# Nanobody substitutions against a nuclear transport factor 2 family protein

The target was a nuclear transport factor 2 family protein from Cytophagales.

Target sequence: MKTNILTLAMSLLLATACQAQSNKEEKLVKQVIMNFSSFGDQQDADGLDKLLDANFRIVMNQLFGSKEVSVMDKTTYLEKIRTKEFGGDKREVKIQNLQIDGKTALARVTLKGTKMTMVSMLQLIKNHAGHWQLVSDLPTIL

Starting nanobody, numbered sequentially along the chain: QVQLQESGGGLVQAGGSLRLSCAASGNTDSLYVVGWYRQAPGKEREFVAAIMGRRYTFYADSVKGRFTISRDNAKNTVYLQMNSLKPEDTAVYYCASLSKGYWGQGTQVTVSS

Co-folded model of the target and the binder:
């Protein structure tokens, strides 16, 4: 009886700590996704630079009826934001299907803007310094 | 709502050039992505070119290097410059607001041999 009660109490404490850590990581990843959208809307290339891994890419599959897959790297994306060619919308963000496995995460995100609506499959990594950053965006235009 | 009106089609000799225009009126926010599509008799409508924002462009392989899509935001107009035209380019050309699914009525391009 006493041994069973102590084992159950310790298991409940461990489960609570695991849930608290999972909730913390989820909040951090969600904040990076929200900031990615907000900095794009504000056309803040410096803010985006801090959120994006050096190897960040956007993979555009057959957009608008093109038959090609094309890739835009981080440098090109930031330049489009800096010159105001991209961004400057007001997007409502809905984060769906968020999954975190250790130092990797993926999310399905609907970005509803006044210019267009996208569904993006986002990939994130937690880098060696412990910061979550975006590494991939695979959008569908609705 | 946006209304799209194509112009600039016509009959042209192979190797010649035409410039199509897609003039928009109404809600210009729906012009963030504008595309050109074409449909030849008995064929499915096919993608030709698209422009997103000021100058981010996409082209079908069959028109790369010959066609150029551009825009003039002051006139709310998107252009398709078509050079080195071939008989295979003969079709009705449509412009579309791709973010909102609005289509123009089309303009005929006929390229004679």
């Amino acid at each position: 009886m006493k041994t069973n009660i102590l084992t159950l109490a310790m298991s409940l404490l461990l489960a609570t700590a695991c849930q608290a850590q999972s909730n913390k990581e989820e909040k951090l990843v969600k904040q990076v996704i929200m900031n990615f959208s907000s900095f794009g809307d504000q056309q803040d290339a410096d803010g985006l630079d801090k959120l994006l891994d050096a190897n960040f890419r956007i993979v555009m599959n057959q957009l608008f009826g093109s038959k090609e897959v094309s890739v835009m790297d981080k440098t090109t994306y930031l330049e489009k934001i800096r010159t105001k060619e991209f961004g400057g919308d007001k997007r409502e963000v809905k984060i769906q299907n968020l999954q975190i496995d250790g130092k990797t995460a993926l999310a399905r995100v609907t970005l509803k803007g006044t210019k267009m609506t996208m569904v993006s499959m986002l990939q994130l990594i937690k880098n060696h310094a412990g910061h979550w950053q975006l590494v991939s965006d695979l959008p569908t235009i609705l | 709502q946006v209304q799209l009106q194509e112009s600039g089609g016509g009959l042209v000799q192979a190797g010649g050039s035409l410039r199509l225009s897609c003039a928009a009126s109404g809600n210009t926010d729906s012009l963030y992505v504008v595309g050109w599509y074409r449909q030849a008799p008995g064929k499915e409508r096919e993608f030709v070119a698209a422009i997103m924002g000021r100058r981010y462009t996409f082209y079908a392989d069959s028109v790369k290097g010959r066609f150029t899509i551009s825009r003039d935001n002051a006139k709310n107009t998107v252009y398709l410059q078509m050079n080195s035209l071939k008989p295979e380019d003969t079709a009705v050309y449509y412009c579309a607001s791709l973010s909102k699914g609005y289509w123009g009525q089309g303009t005929q391009v006929t390229v004679s041999s």

All structures and binding outcomes described here came from computation, and none was measured.

## 1. Y56F

This candidate scored below the starting design, which remained the reference. In the binder's CDR2, Y56 had rested against target M60, M72, K80 and F86 while its backbone hydrogen-bonded to target E85. Phenylalanine kept the packing but lost the bond. Since that bond did not involve the deleted hydroxyl, the loop may have shifted subtly.

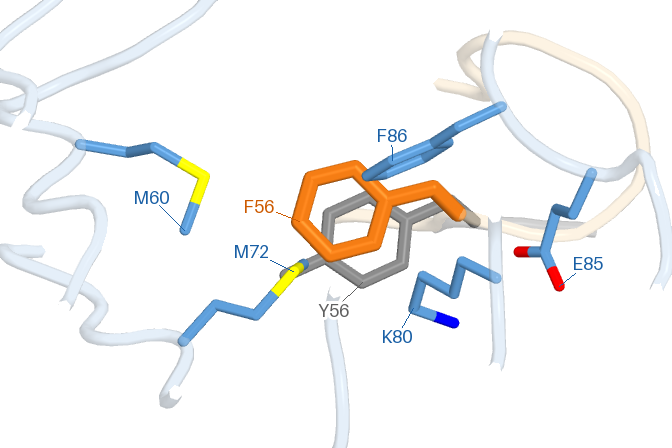
Y56F beside target M60, M72, K80, E85 and F86, with the old side chain gray, the new one orange and target residues blue. Dashes in these pictures mark polar contacts in a single prediction; the discussion ignores those that don't recur across predictions.

## 2. R55Y

R55Y was predicted to impair binding. This CDR2 arginine had lain against target E85 and formed a salt bridge with it, whereas the tyrosine variant could not be placed reliably on the target. A neutral ring probably made a poor substitute for a flexible, positive side chain beside glutamate.

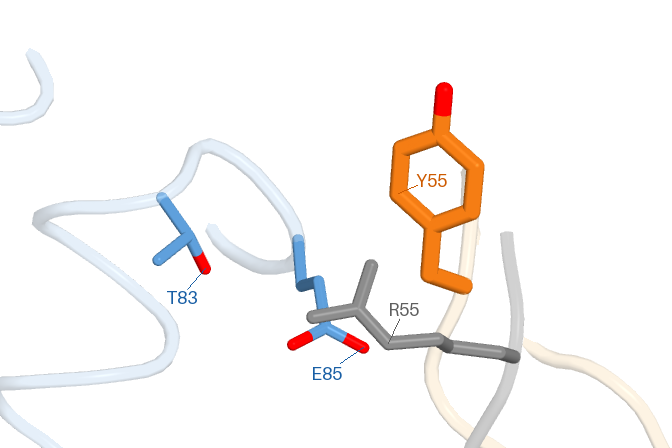
R55Y with target T83 and E85.

## 3. F58V

F58V brought a predicted gain and became the reference. The CDR2 phenylalanine had touched L63 and F64 in a target loop, while valine touched only F64. Binder R54 also lost its packing against target E85, as did binder Y56 against target M60. These lost contacts did not explain the gain, though a compact side chain may have fitted more easily beside the loop.

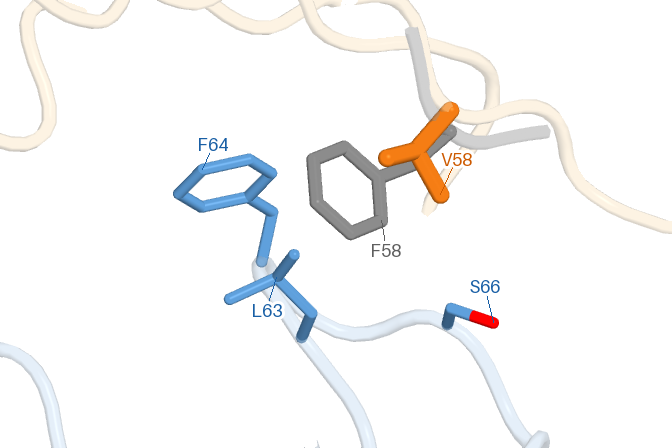
F58V with target L63, F64 and S66.

## 4. V33A and M52L

The pair scored far below the reference. Binder V33 in CDR1 and M52 in CDR2 had both met target F64, with M52 also reaching target F86 and M116. No dependable binding arrangement emerged. Shortening one side chain and branching the other may have spoiled this hydrophobic fit, but their effects could not be separated.

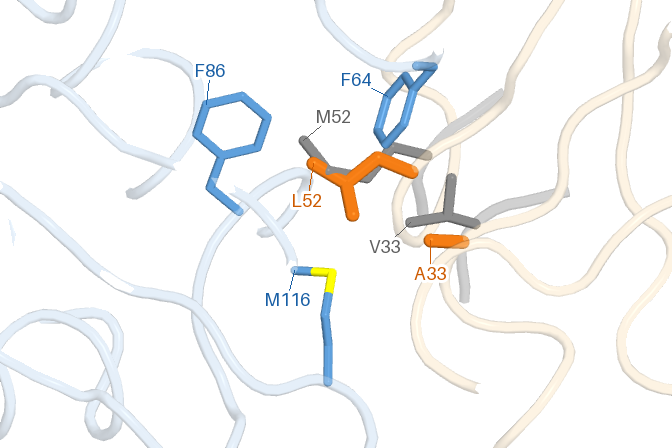
M52L and V33A with target F64, F86 and M116.

## 5. D29Q and R55L

A large predicted loss followed these substitutions, and the candidate's position on the target was uncertain. Binder D29 in CDR1 had only grazed target T114 and K115, while binder R55 had paired with target E85. As with tyrosine, leucine removed the positive charge at 55, a plausible cost, although D29Q may have contributed.

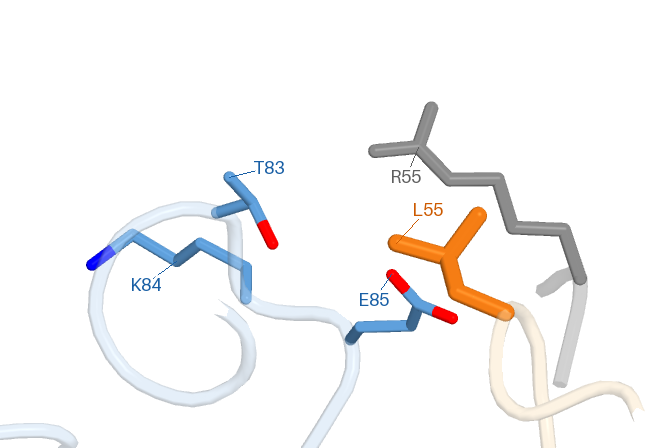
R55L with target T83, K84 and E85.

## 6. T28P and Y56L

Together these were predicted to impair binding severely, leaving no trustworthy model of the complex. Binder T28 in CDR1 had made no lasting target contact, but Y56 had lain against target M72, K80 and F86. Leucine lacks the broad, flat face of a ring, which made it the likelier, though unproven, cause.

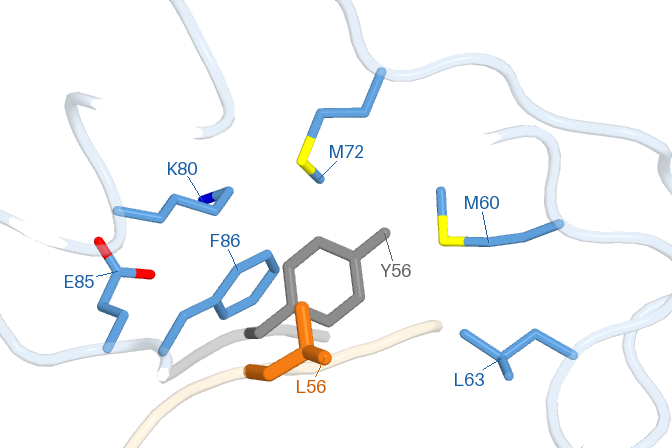
Y56L with target M60, L63, M72, K80, E85 and F86.

## 7. V33L

On its own, V33L scored far below the reference. Leucine kept the valine's contact with target F64 and reached target I141, but binder R55 lost its salt bridge to target E85. The longer side chain may have crowded the interface and displaced CDR2. An added hydrophobic contact did not guarantee a better fit.

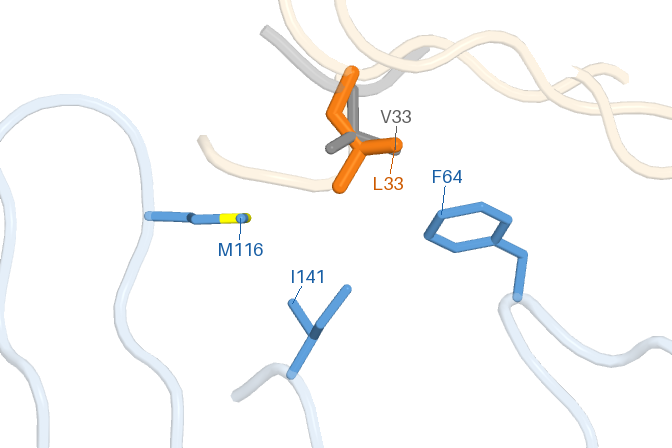
V33L with target F64, M116 and I141.

## 8. M52D and V58I

This candidate gave a large predicted loss and could not be positioned with confidence. Both original binder residues had touched target F64, and M52 had also met target F86 and M116. Burying aspartate among such nonpolar groups would be costly because a charge must shed its water. The effect of the slightly larger isoleucine remained unknown.

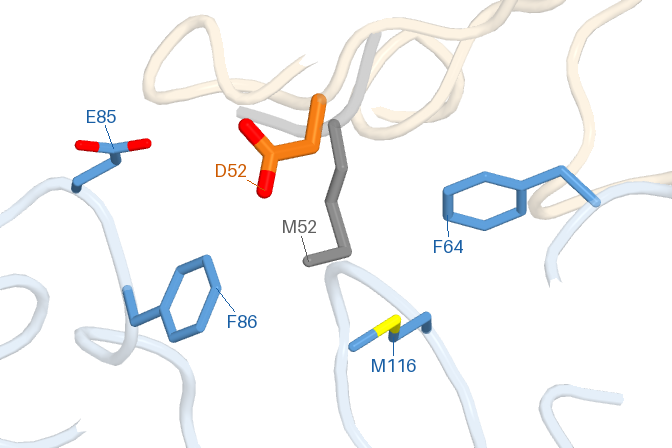
M52D, with the variant laid onto the earlier design's pose, beside target F64, E85, F86 and M116.

## 9. A50V and Y56F

The combination scored far below the reference, with no reliable placement. Binder A50 in CDR2 had sat against target F64, where valine's extra methyl groups may not have fitted. Y56F also altered the ring lying against target M72, K80 and F86, so the loss could not be assigned to A50V alone.

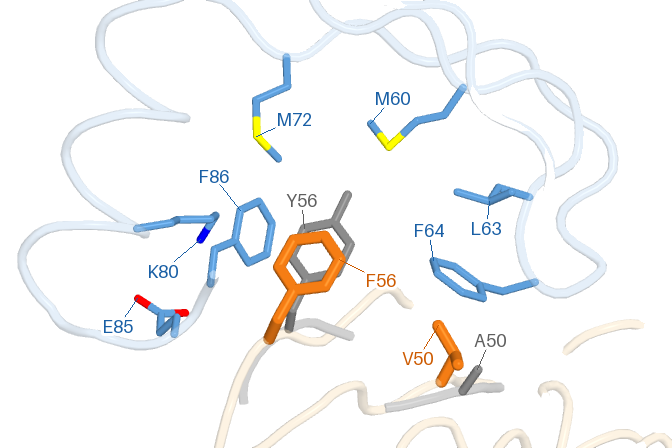
Y56F and A50V with target M60, L63, F64, M72, K80, E85 and F86.

## 10. V33I and M52W

These substitutions were predicted to impair binding. Binder I33 retained target F64 and added M116. Binder W52 kept both of those partners and reached target L63 and I141, but gave up the methionine's contact with F86. Binder K100 also gained a hydrogen bond to the backbone of target T114. The added bulk may have distorted the fit enough to outweigh the new contacts.

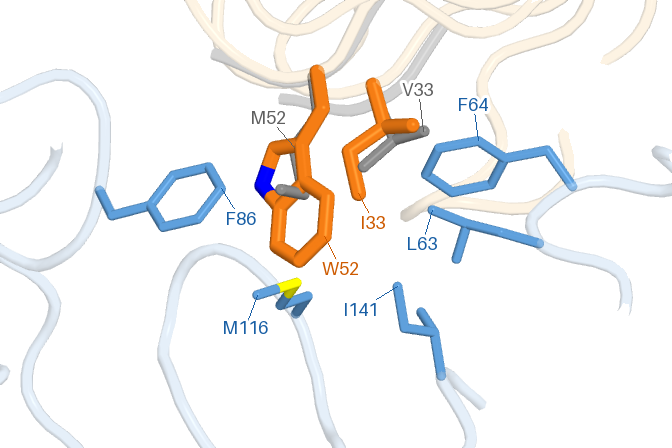
M52W and V33I with target L63, F64, F86, M116 and I141.

## 11. Y56F and V58N

Here the predicted loss was large, and the binding arrangement was unresolved. Binder Y56 had bordered target M72, K80 and F86, and V58 had rested on target F64. Asparagine's polar amide would be a poor partner for that phenyl ring, though its effect was not isolated from Y56F.

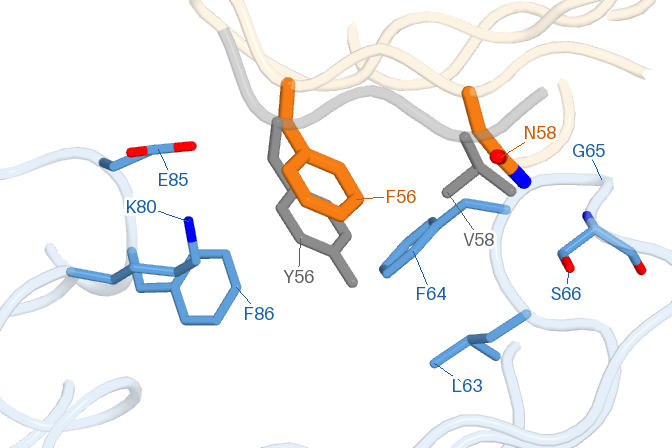
Y56F and V58N with target L63, F64, G65, S66, K80, E85 and F86.

## 12. G53A

G53A scored about level with the reference and was not carried forward. The CDR2 glycine had no persistent target contact, whereas alanine touched target E85. That glutamate also gained a salt bridge from binder R54 and a hydrogen bond from the backbone of binder R55. The new contacts did not explain why the prediction stayed flat.

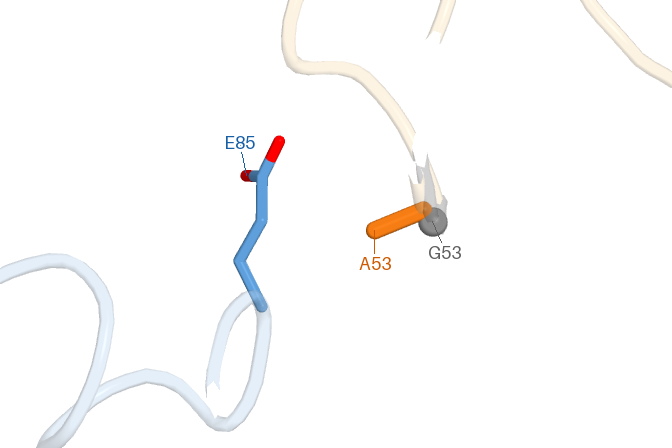
G53A with target E85.

## 13. R55H and S99D

This pair was predicted to impair binding greatly and yielded no credible placement. Histidine, shorter and mostly neutral, was unlikely to reproduce binder R55's salt bridge with target E85. In CDR3, binder S99 had hydrogen-bonded to the backbone of target K115, and aspartate could not donate a bond as serine can. Either change could have been responsible.

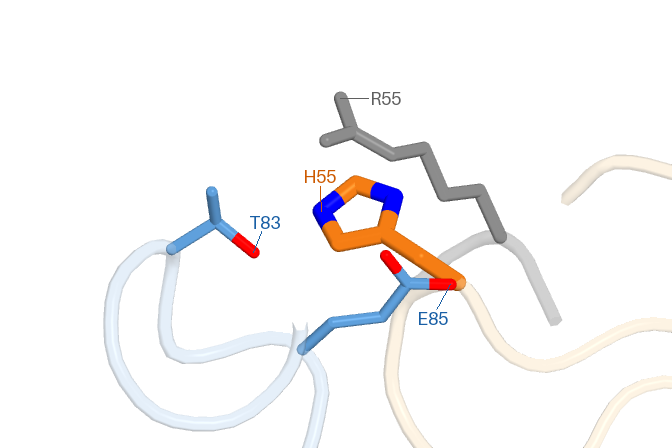
R55H with target T83 and E85.

## 14. Y56F and L98V

The candidate scored above the reference and replaced it, carrying both substitutions forward. Binder F56 kept target M72, K80 and F86, added L63, and touched E85 without the former backbone hydrogen bond. In CDR3, binder V98 met target F64 as leucine had. Y56F alone had been a predicted loss in the starting design, so the gain may have come from L98V or from a better fit of F56 alongside V58 and V98.

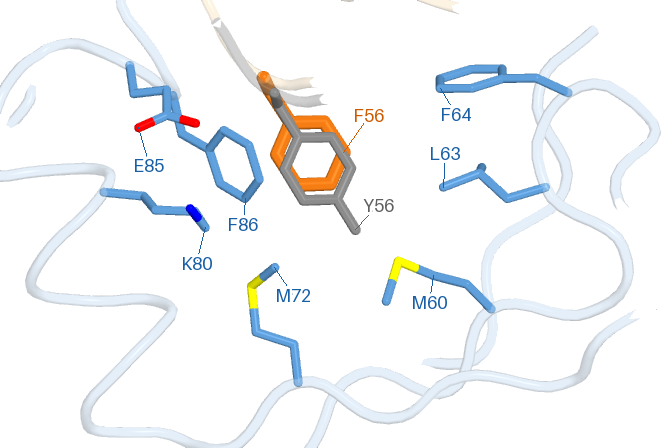
Y56F with target M60, L63, F64, M72, K80, E85 and F86.

## 15. T28P and K100H

These substitutions produced a predicted gain, and the candidate became the reference. Binder position 28 still had no stable target contact, while H100 in CDR3 brushed target T114 and K115, which lysine had not steadily reached. Binder D29 now settled against the same residues, although F56 lost its contact with target E85 and V98 with target F64.

Proline may have stiffened CDR1, and removing a lysine may have eased repulsion near target K115, but neither was tested alone. Retaining T28P here also strengthened the suspicion that Y56L had hurt candidate 6.

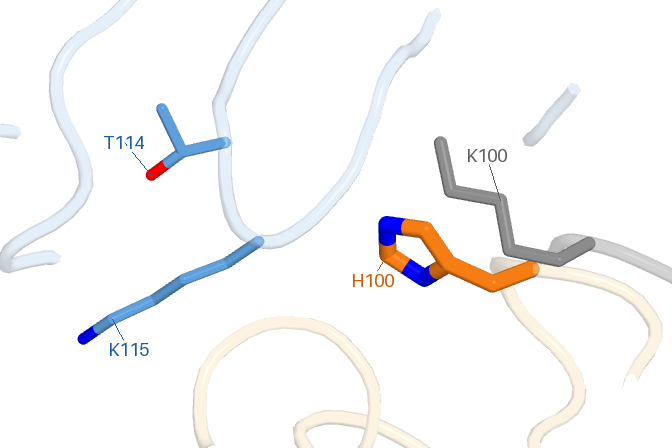
K100H with target T114 and K115.

## 16. V33I and F56G

Predicted binding suffered a large loss, and the complex could not be modelled confidently. Glycine removed the entire ring that had joined binder position 56 to target L63, M72, K80 and F86, probably leaving a gap and a looser loop. V33I added bulk where the binder met target F64 and may have compounded the problem.

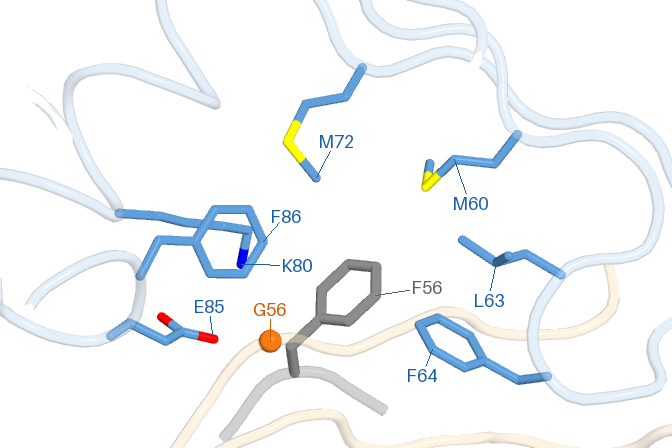
F56G with target M60, L63, F64, M72, K80, E85 and F86.

## 17. Y32K and V58Q

This candidate scored far below the reference and had no well-defined position on the target. Binder Y32 in CDR1 had lain against target K115 and M116, so lysine both removed a ring and risked repelling K115. Glutamine placed a polar group where binder V58 had met target F64. Both were plausible causes.

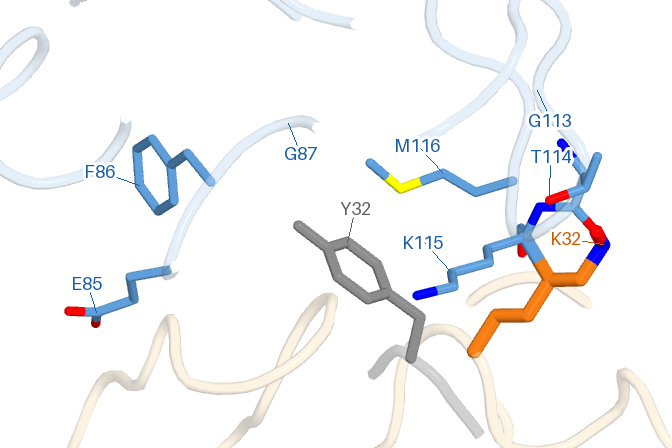
Y32K with target E85, F86, G87, G113, T114, K115 and M116.

## What the predictions favored

The best design overall was candidate 15, carrying T28P, Y56F, F58V, L98V and K100H. It scored far above the starting nanobody, although its predicted interface was only moderately confident.

Final sequence: QVQLQESGGGLVQAGGSLRLSCAASGNPDSLYVVGWYRQAPGKEREFVAAIMGRRFTVYADSVKGRFTISRDNAKNTVYLQMNSLKPEDTAVYYCASVSHGYWGQGTQVTVSS

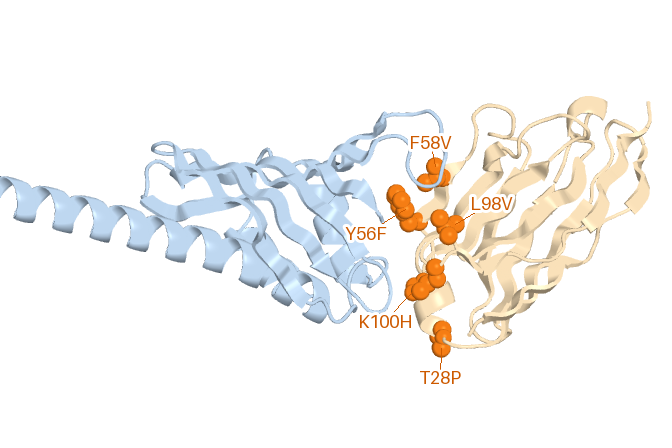
The whole final complex, with the target pale blue, the binder pale orange and side chains that differ from the start shown as orange spheres.

The predictions favored a closely fitted hydrophobic surround for target F64: compact binder residues V33, A50 and V58, flexible M52, and framework F47. Framework Y37 added a hydrogen bond to that target residue's backbone. Binder position 56 appeared to need an aromatic ring against target L63, M72, K80 and F86, with the choice of phenylalanine or tyrosine depending on the other substitutions.

Around this core, the favored design kept binder Y32 against target K115 and M116, and hydrogen bonds from binder D29 to target T114, R54 to the target T83 backbone, and S99 to the target K115 backbone. Arginine remained preferred at binder position 55 beside target E85, even though the final model showed packing without the salt bridge. Binder D61 still lay near the like-charged target E68, a possible weakness left untested.

The predictions argued against enlarging binder position 33 or replacing R55 with a neutral residue. More tentatively, because these changes came in pairs, they disfavored extra bulk at 50 or 52, shrinking 33, polar or charged groups at 52 or 58, and losing the rings at 32 or 56.